Interviewer: The target is NADH dehydrogenase [ubiquinone] 1 alpha subcomplex assembly factor 3, from Agaricomycetidae.

Target sequence: MLAGDVPPPVQVSSITPAGIQLADGLILPSACIFLDGKVFLWNVPSNLWDGWGREHLSVFETAVPKPEILVFGTGKRMELPPPSIRGYLKEMGIQLDIMDTRNACSTYNLLAEEGRRVAAALLPYTPRQWRS

Starting nanobody, numbered sequentially: QVQLQESGGGLVQAGGSLRLSCAASGSIGILYRTDWDRQAPGKQRELVATIRSDGSTNYADSVKGRFTISRDNAKNTVYLQMNSLKPEDTAVYYCNARQLLSRYLEYLYWGQGTQVTVSS

The predicted pose of the binder on its target:
């Protein structure tokens, strides 16, 4: 039995111009959330933090079990969220770790492999229109 | 839980046809969009065709006129009819589907893929 025989449900391999690529090759073309081993495409305003509110984060309020840690990748550069968003996550008891998306993917993979209850909220390097 | 399973791939000579199937198993909500993607060795995965719940479709330019995506709601299955196949269509073909959970979230399902090989 090899170390890590139970692989994490979702693992990021790279960030490409087309989007965030998972280890199995699937490319996520827009913002995404990894939660409880599931992958979601995430409809957020294209300008970071502009027009963002609690409604964009409500999935974490209803999650069972709640993640202990949310790793938030803000794109090419780390961009600190407004106090309202930070406070909302703190009130839910979720530790918020904010970083650029490359570091977020690596951190998420590590924490998930360690068996931590970690979620990810990841923005691509290039803003993309939500595609319904 | 819900899974998508692709089938219908195989080896075919150039000019031939194949019909791929994407069947959903388990309890599945309303899927407002199902895509076929493909990935050739050493290349990035690319979108091939889309069908939406309203029946509208879109195709990549490289397959337009040769491929047709369709859905059989009774069987909960999406098909990709591939005609006039070319060696450059050789790839693993994946289906993926989106279930709308709210105006902010879509849950994503995907399968393991089916190999299509077109010989010259």

Designer: Every structure and binding effect here is predicted; none is measured.

Interviewer: What happens with Arg33Tyr + Leu101Trp + Glu106Gln + Leu108Tyr in the nanobody?

Designer: The variant is level with the start by the score, so the start remains the current lead. In CDR3, Trp101 still rests on target Phe40, and positions 106 and 108 keep their backbone hydrogen bonds to target Leu41 and Val39. Tyr108 reaches more hydrophobic surface and CDR1's Tyr33 settles against target Ser132, without net benefit.

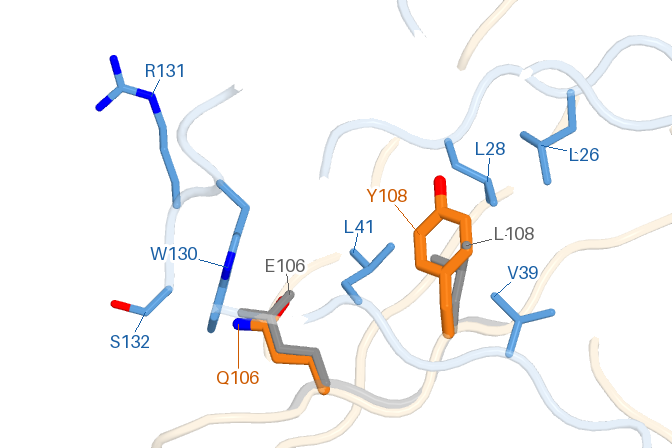
Leu108Tyr and Glu106Gln near target Val39, Leu41 and Trp130, with old side chains gray, new ones orange and target residues blue. Each close-up shows one of several predicted models, with close polar atoms joined by dashes; only those that persist from model to model count as bonds in the text.

Interviewer: What about Arg52Glu + Leu108Ala?

Designer: It is predicted to diminish binding sharply, and no reliable pose emerges. CDR2's Arg52 donated a hydrogen bond to the backbone of target Ser132, which glutamate cannot do, and alanine offers less than Leu108 to cover target Val39. Either loss could be responsible.

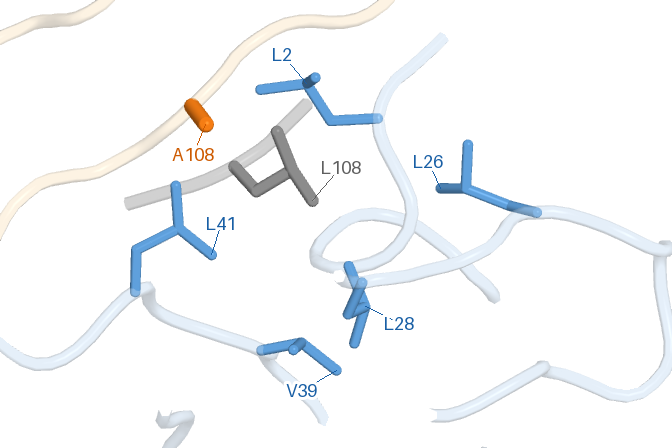
Leu108Ala beside target Leu26, Leu28, Val39 and Leu41.

Interviewer: And Arg103Phe + Leu105Lys?

Designer: This variant is far less likely to bind, by the model, which cannot place it confidently. Position 103 bonded to target Asn43 through its backbone, while Leu105 lay against target Phe40, Trp42 and Val59. Burying a charge there is probably costly, though the phenylalanine may also hurt.

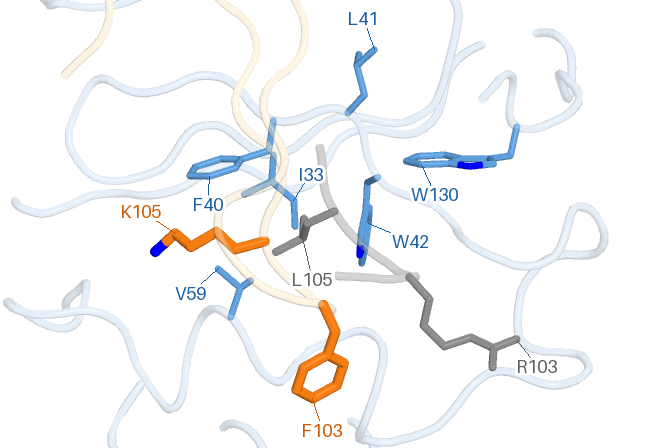
Leu105Lys and Arg103Phe, overlaid on the earlier pose, near target Phe40, Trp42 and Val59.

Interviewer: How does Arg33Asn + Arg98Glu fare?

Designer: It is greatly inferior by the score, with an uncertain pose. Arg33 only grazed target Ser132, but CDR3's Arg98 leaned on target Leu41. Glutamate shortens that side chain and reverses its charge, a plausible cause that the pair cannot isolate.

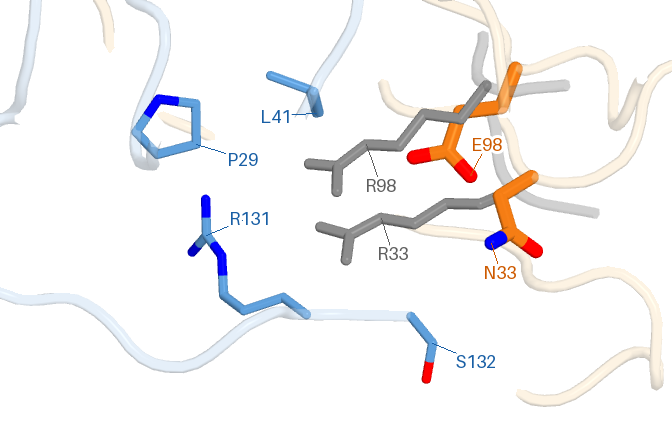
Arg98Glu and Arg33Asn, overlaid on the earlier pose, near target Leu41, Arg131 and Ser132.

Interviewer: What does Glu106Asp + Tyr107His do?

Designer: It is predicted to boost binding and becomes the current lead. Asp106 keeps its contacts with target Leu41 and Trp130 and adds a salt bridge to target Arg131. His107, like tyrosine, sits against target Lys38 and Phe40. Binder Tyr32, Arg33 and Ser102 also gain contacts with the target's C-terminal tail, so a better grip there may explain the improvement.

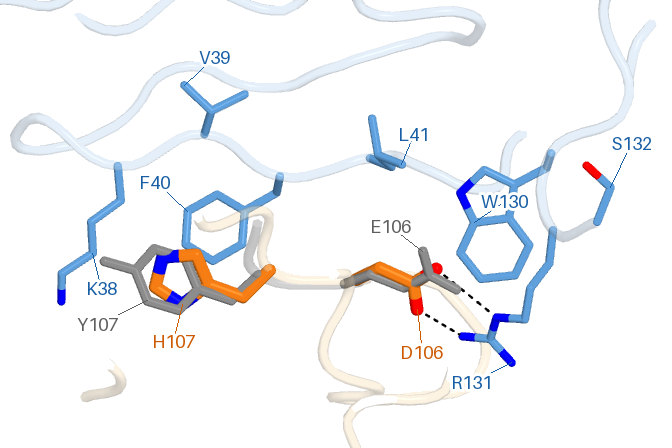
Glu106Asp and Tyr107His with target Lys38, Phe40, Trp130 and Arg131.

Interviewer: From there, Arg103Phe + Leu105Tyr?

Designer: Predicted binding diminishes steeply, and the pose becomes unreliable. Tyrosine may be too bulky for leucine's place against target Phe40 and Val59. However, both variants containing Phe103 lose their pose, so that replacement, beside target Asn43, is equally suspect.

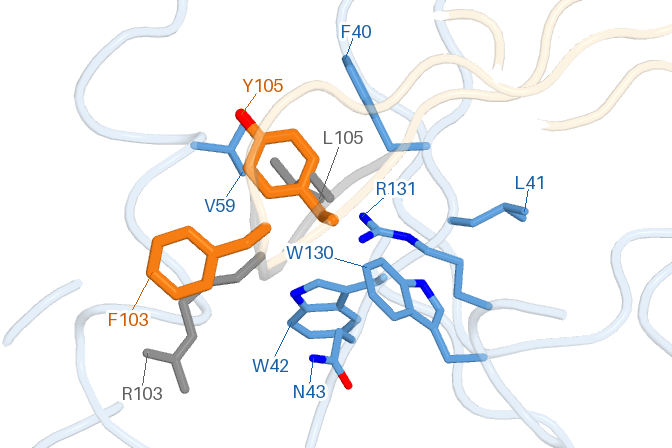
Leu105Tyr and Arg103Phe, overlaid on the earlier pose, near target Phe40, Asn43 and Val59.

Interviewer: What comes of Leu100Arg + Arg103Pro?

Designer: By the score it is superior, and it takes over as the current lead. Pro103 keeps the backbone bond to target Asn43 and adds one to target Arg131, perhaps by stiffening CDR3 in a suitable shape. Arg100 lies against that same arginine, as leucine did, despite their like charges. Binder Arg98 gains a bond to target Trp130's backbone. Neither replacement can be credited alone.

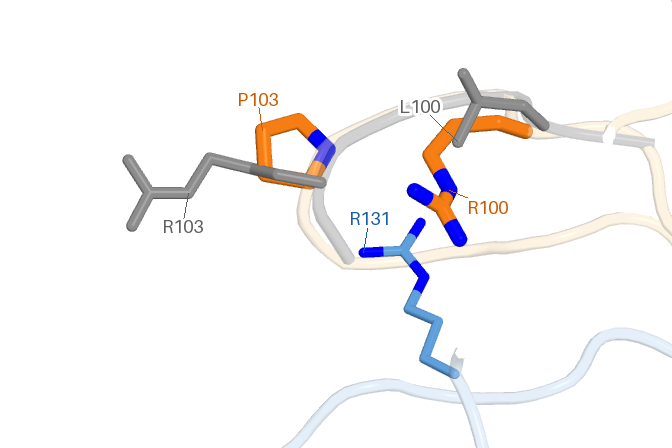
Arg103Pro and Leu100Arg around target Arg131.

Interviewer: How about Tyr32Asn + His107Asn?

Designer: The model rates it less likely to bind than the current lead. Asn32 gives up faint contact with the target's tail. Asn107 still touches target Phe40 but loses target Lys38, suggesting that a ring spans those two better than a small amide.

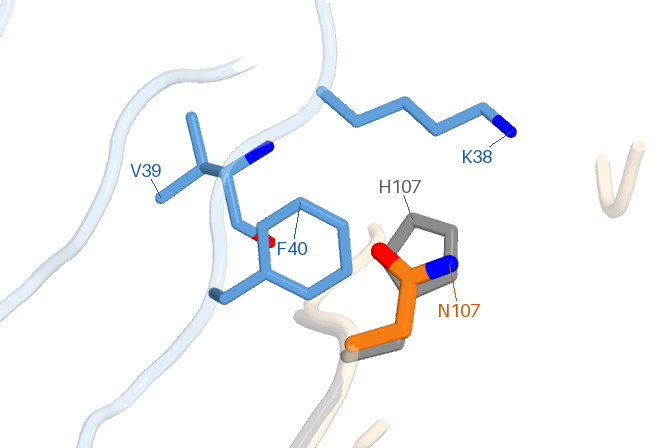
His107Asn beside target Lys38, Val39 and Phe40.

Interviewer: And Tyr104Lys + Leu105Ile?

Designer: That pair is inferior by the score. Lys104 retains tyrosine's backbone bond to target Asn43 and its contacts with target Glu55 and His56, but forms no salt bridge. Ile105 keeps target Phe40 and Val59 and adds Trp42. These contacts hardly explain the decline, though binder Arg52 and Arg98 lose some hold on the tail.

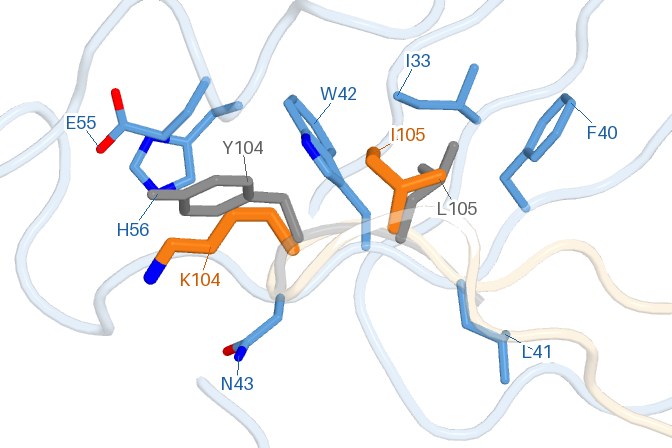
Leu105Ile and Tyr104Lys with target Phe40, Trp42, Glu55 and His56.

Interviewer: What happens with Tyr32Asn + Asp106Glu?

Designer: Predicted binding is essentially unchanged, and the current lead stays. Asn32 has no lasting contact. Glu106 loses the salt bridge to target Arg131 but preserves the contacts with target Leu41 and Trp130, so the bridge appears dispensable.

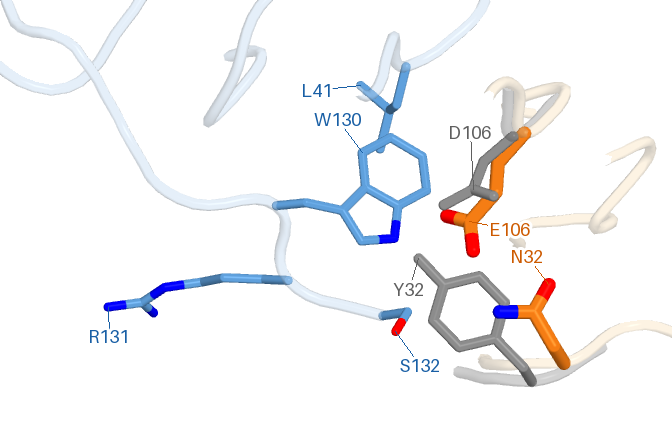
Asp106Glu and Tyr32Asn near target Leu41, Trp130 and Arg131.

Interviewer: What about Asn96Tyr + Asp106Ser?

Designer: These replacements are predicted to diminish binding. Tyr96, at the base of CDR3, loses asparagine's contact with target Leu26, as does framework Arg45. Ser106 keeps the backbone bond but loses both target Trp130 and the salt bridge. Reduced packing at either site could account for it.

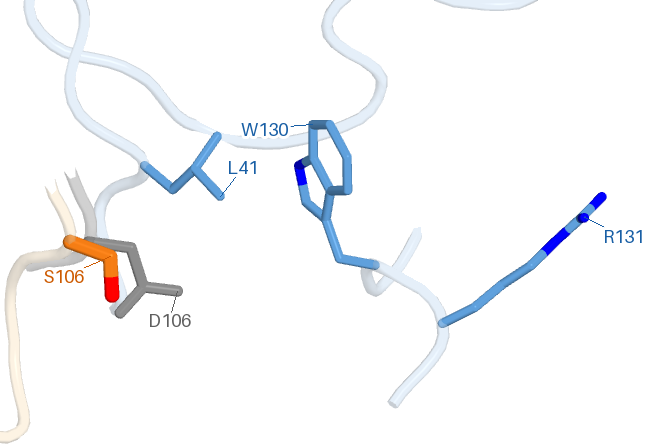
Asp106Ser near target Leu41, Trp130 and Arg131.

Interviewer: And Asp106Glu + His107Phe?

Designer: By the score, it is far inferior. Glu106 again drops the salt bridge, and several other tail contacts vanish, while Phe107 still meets target Lys38 and Phe40. Since Asp106Glu was tolerated alongside Tyr32Asn, suspicion falls on phenylalanine. It lacks the polar groups of histidine and tyrosine, but its contacts do not explain so large a fall.

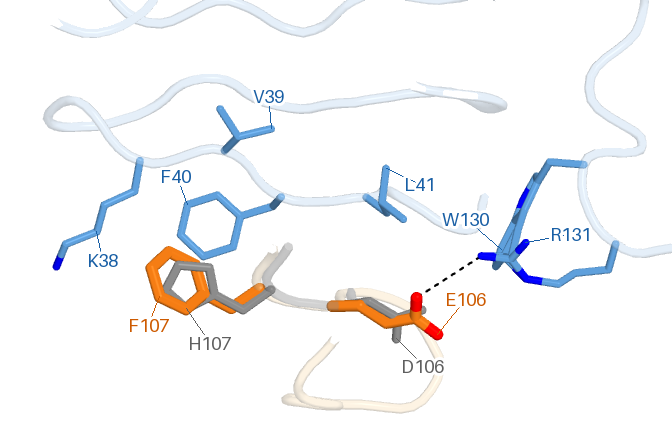
Asp106Glu and His107Phe with target Lys38, Phe40, Trp130 and Arg131.

Interviewer: How does Arg33Lys + Arg98Lys compare?

Designer: It is less likely to bind, by the model. Lys33 bonds to the backbone of target Arg131 instead of Ser132. Lys98 touches target Leu41 and Trp130 but loses the hydrogen bond to the latter, and binder Arg52 releases the tail. Charge alone seems insufficient; arginine's broader array of hydrogen-bond donors may matter.

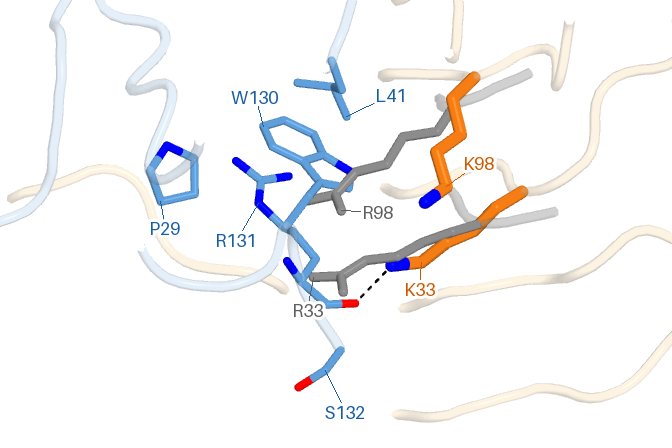
Arg98Lys and Arg33Lys near target Leu41, Trp130, Arg131 and Ser132.

Interviewer: What of Arg100Asp + Pro103Asn + Leu105Met + Asp106Phe?

Designer: Together they diminish predicted binding. Asp100 makes no stable contact, despite being opposite in charge to target Arg131, and Asn103 and Phe106 both lose their predecessors' links to that residue. Met105 additionally reaches target Ile33 and Phe106 lies against target Leu41, but the extra packing apparently cannot offset a looser tail.

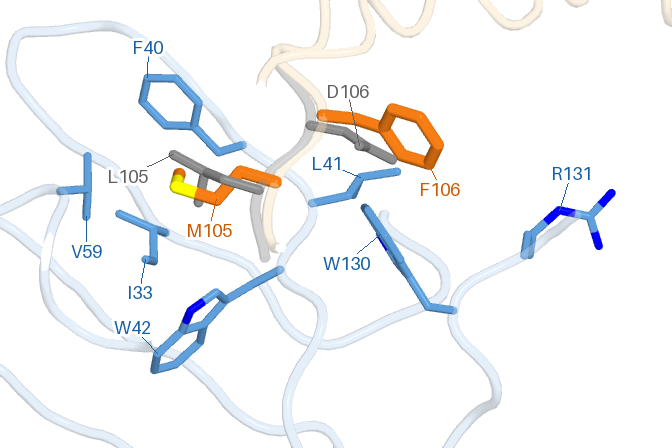
Leu105Met and Asp106Phe with target Ile33, Phe40, Leu41 and Trp130.

Interviewer: And Leu31Phe + Tyr32Asn + Thr34Ile + Asp106Glu?

Designer: This variant is more likely to bind, by the model, and becomes the current lead. None of the three new CDR1 residues touches the target consistently, and Glu106 lacks the salt bridge, while binder Arg33 and Arg98 now bond to target Arg131's backbone. Tyr32Asn + Asp106Glu alone was neutral, which points to Phe31, Ile34 or both, perhaps acting through CDR1's shape.

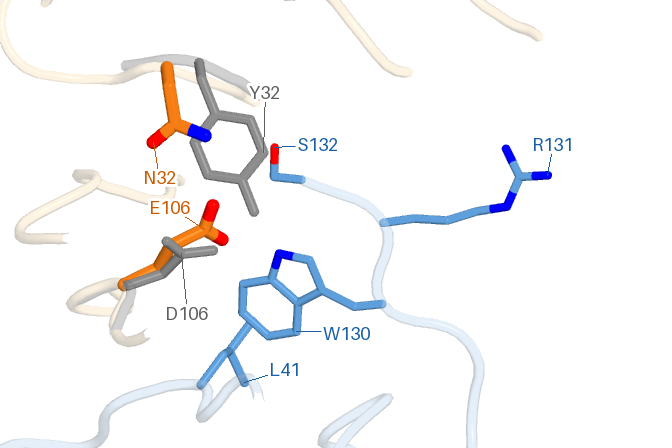
Asp106Glu and Tyr32Asn near target Leu41, Trp130, Arg131 and Ser132.

Interviewer: What does Arg33Gln + Arg100Glu do?

Designer: It proves inferior by the score. Gln33 loses the bond to target Arg131's backbone, and Glu100, like the arginine before it, only brushes the tail. Binder Glu106 gains a salt bridge to target Arg131, but binder Arg52 and Arg98 lose their hydrogen bonds, which seem to matter more.

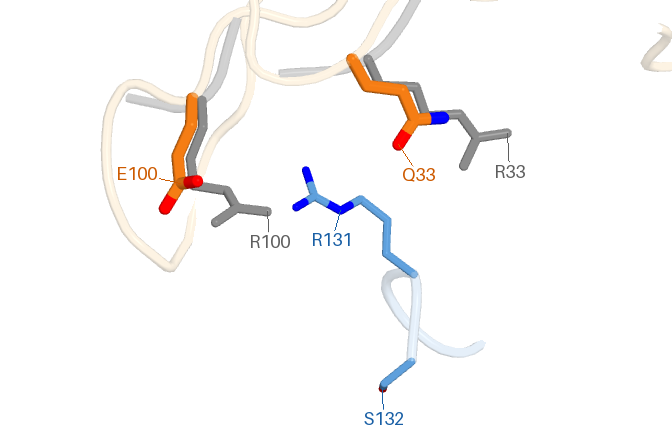
Arg33Gln and Arg100Glu near target Arg131 and Ser132.

Interviewer: Which design is best overall?

Designer: The current lead, which is far superior to the start by the score and has a confidently predicted interface. It carries Leu31Phe + Tyr32Asn + Thr34Ile + Leu100Arg + Arg103Pro + Tyr107His, with position 106 back at glutamate.

Final sequence: QVQLQESGGGLVQAGGSLRLSCAASGSIGIFNRIDWDRQAPGKQRELVATIRSDGSTNYADSVKGRFTISRDNAKNTVYLQMNSLKPEDTAVYYCNARQRLSPYLEHLYWGQGTQVTVSS

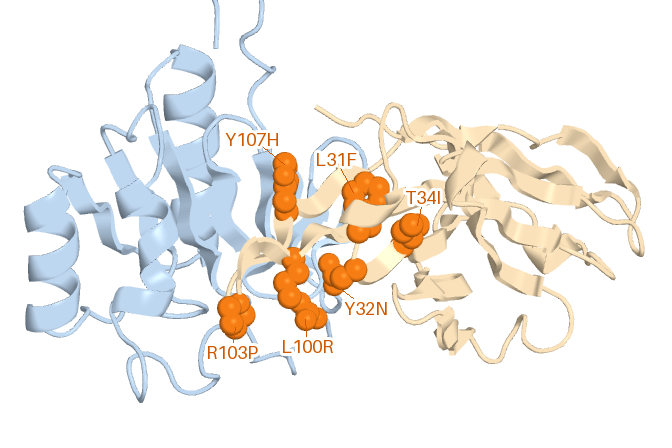
The whole final complex, target pale blue and binder pale orange, with side chains that differ from the start as orange spheres.

Interviewer: So what does this target want from a binder?

Designer: The predictions favor a CDR3 that pairs backbone to backbone with the target's strand edge, joining binder positions 104, 106 and 108 to target Asn43, Leu41 and Val39. Around target Phe40, they favor leucines at binder 101 and 105 and a polar ring, histidine, at 107. Binder Tyr104 covers target Glu55 and His56, Leu108 covers target Val39, and framework Arg45 and Trp110 hold the region around target Leu26.

For the target's tail, they favor arginines at binder 33, 52 and 98 that bond to its backbone. Proline suits 103, either acid suits 106, and Phe31 with Ile34 appears to help indirectly.

They disfavor phenylalanine at binder 103 or 107, lysine or tyrosine at 105, tiny side chains at 106 or 108, and acids in place of the arginines. Those cautions all come from combined replacements, so individual blame remains uncertain.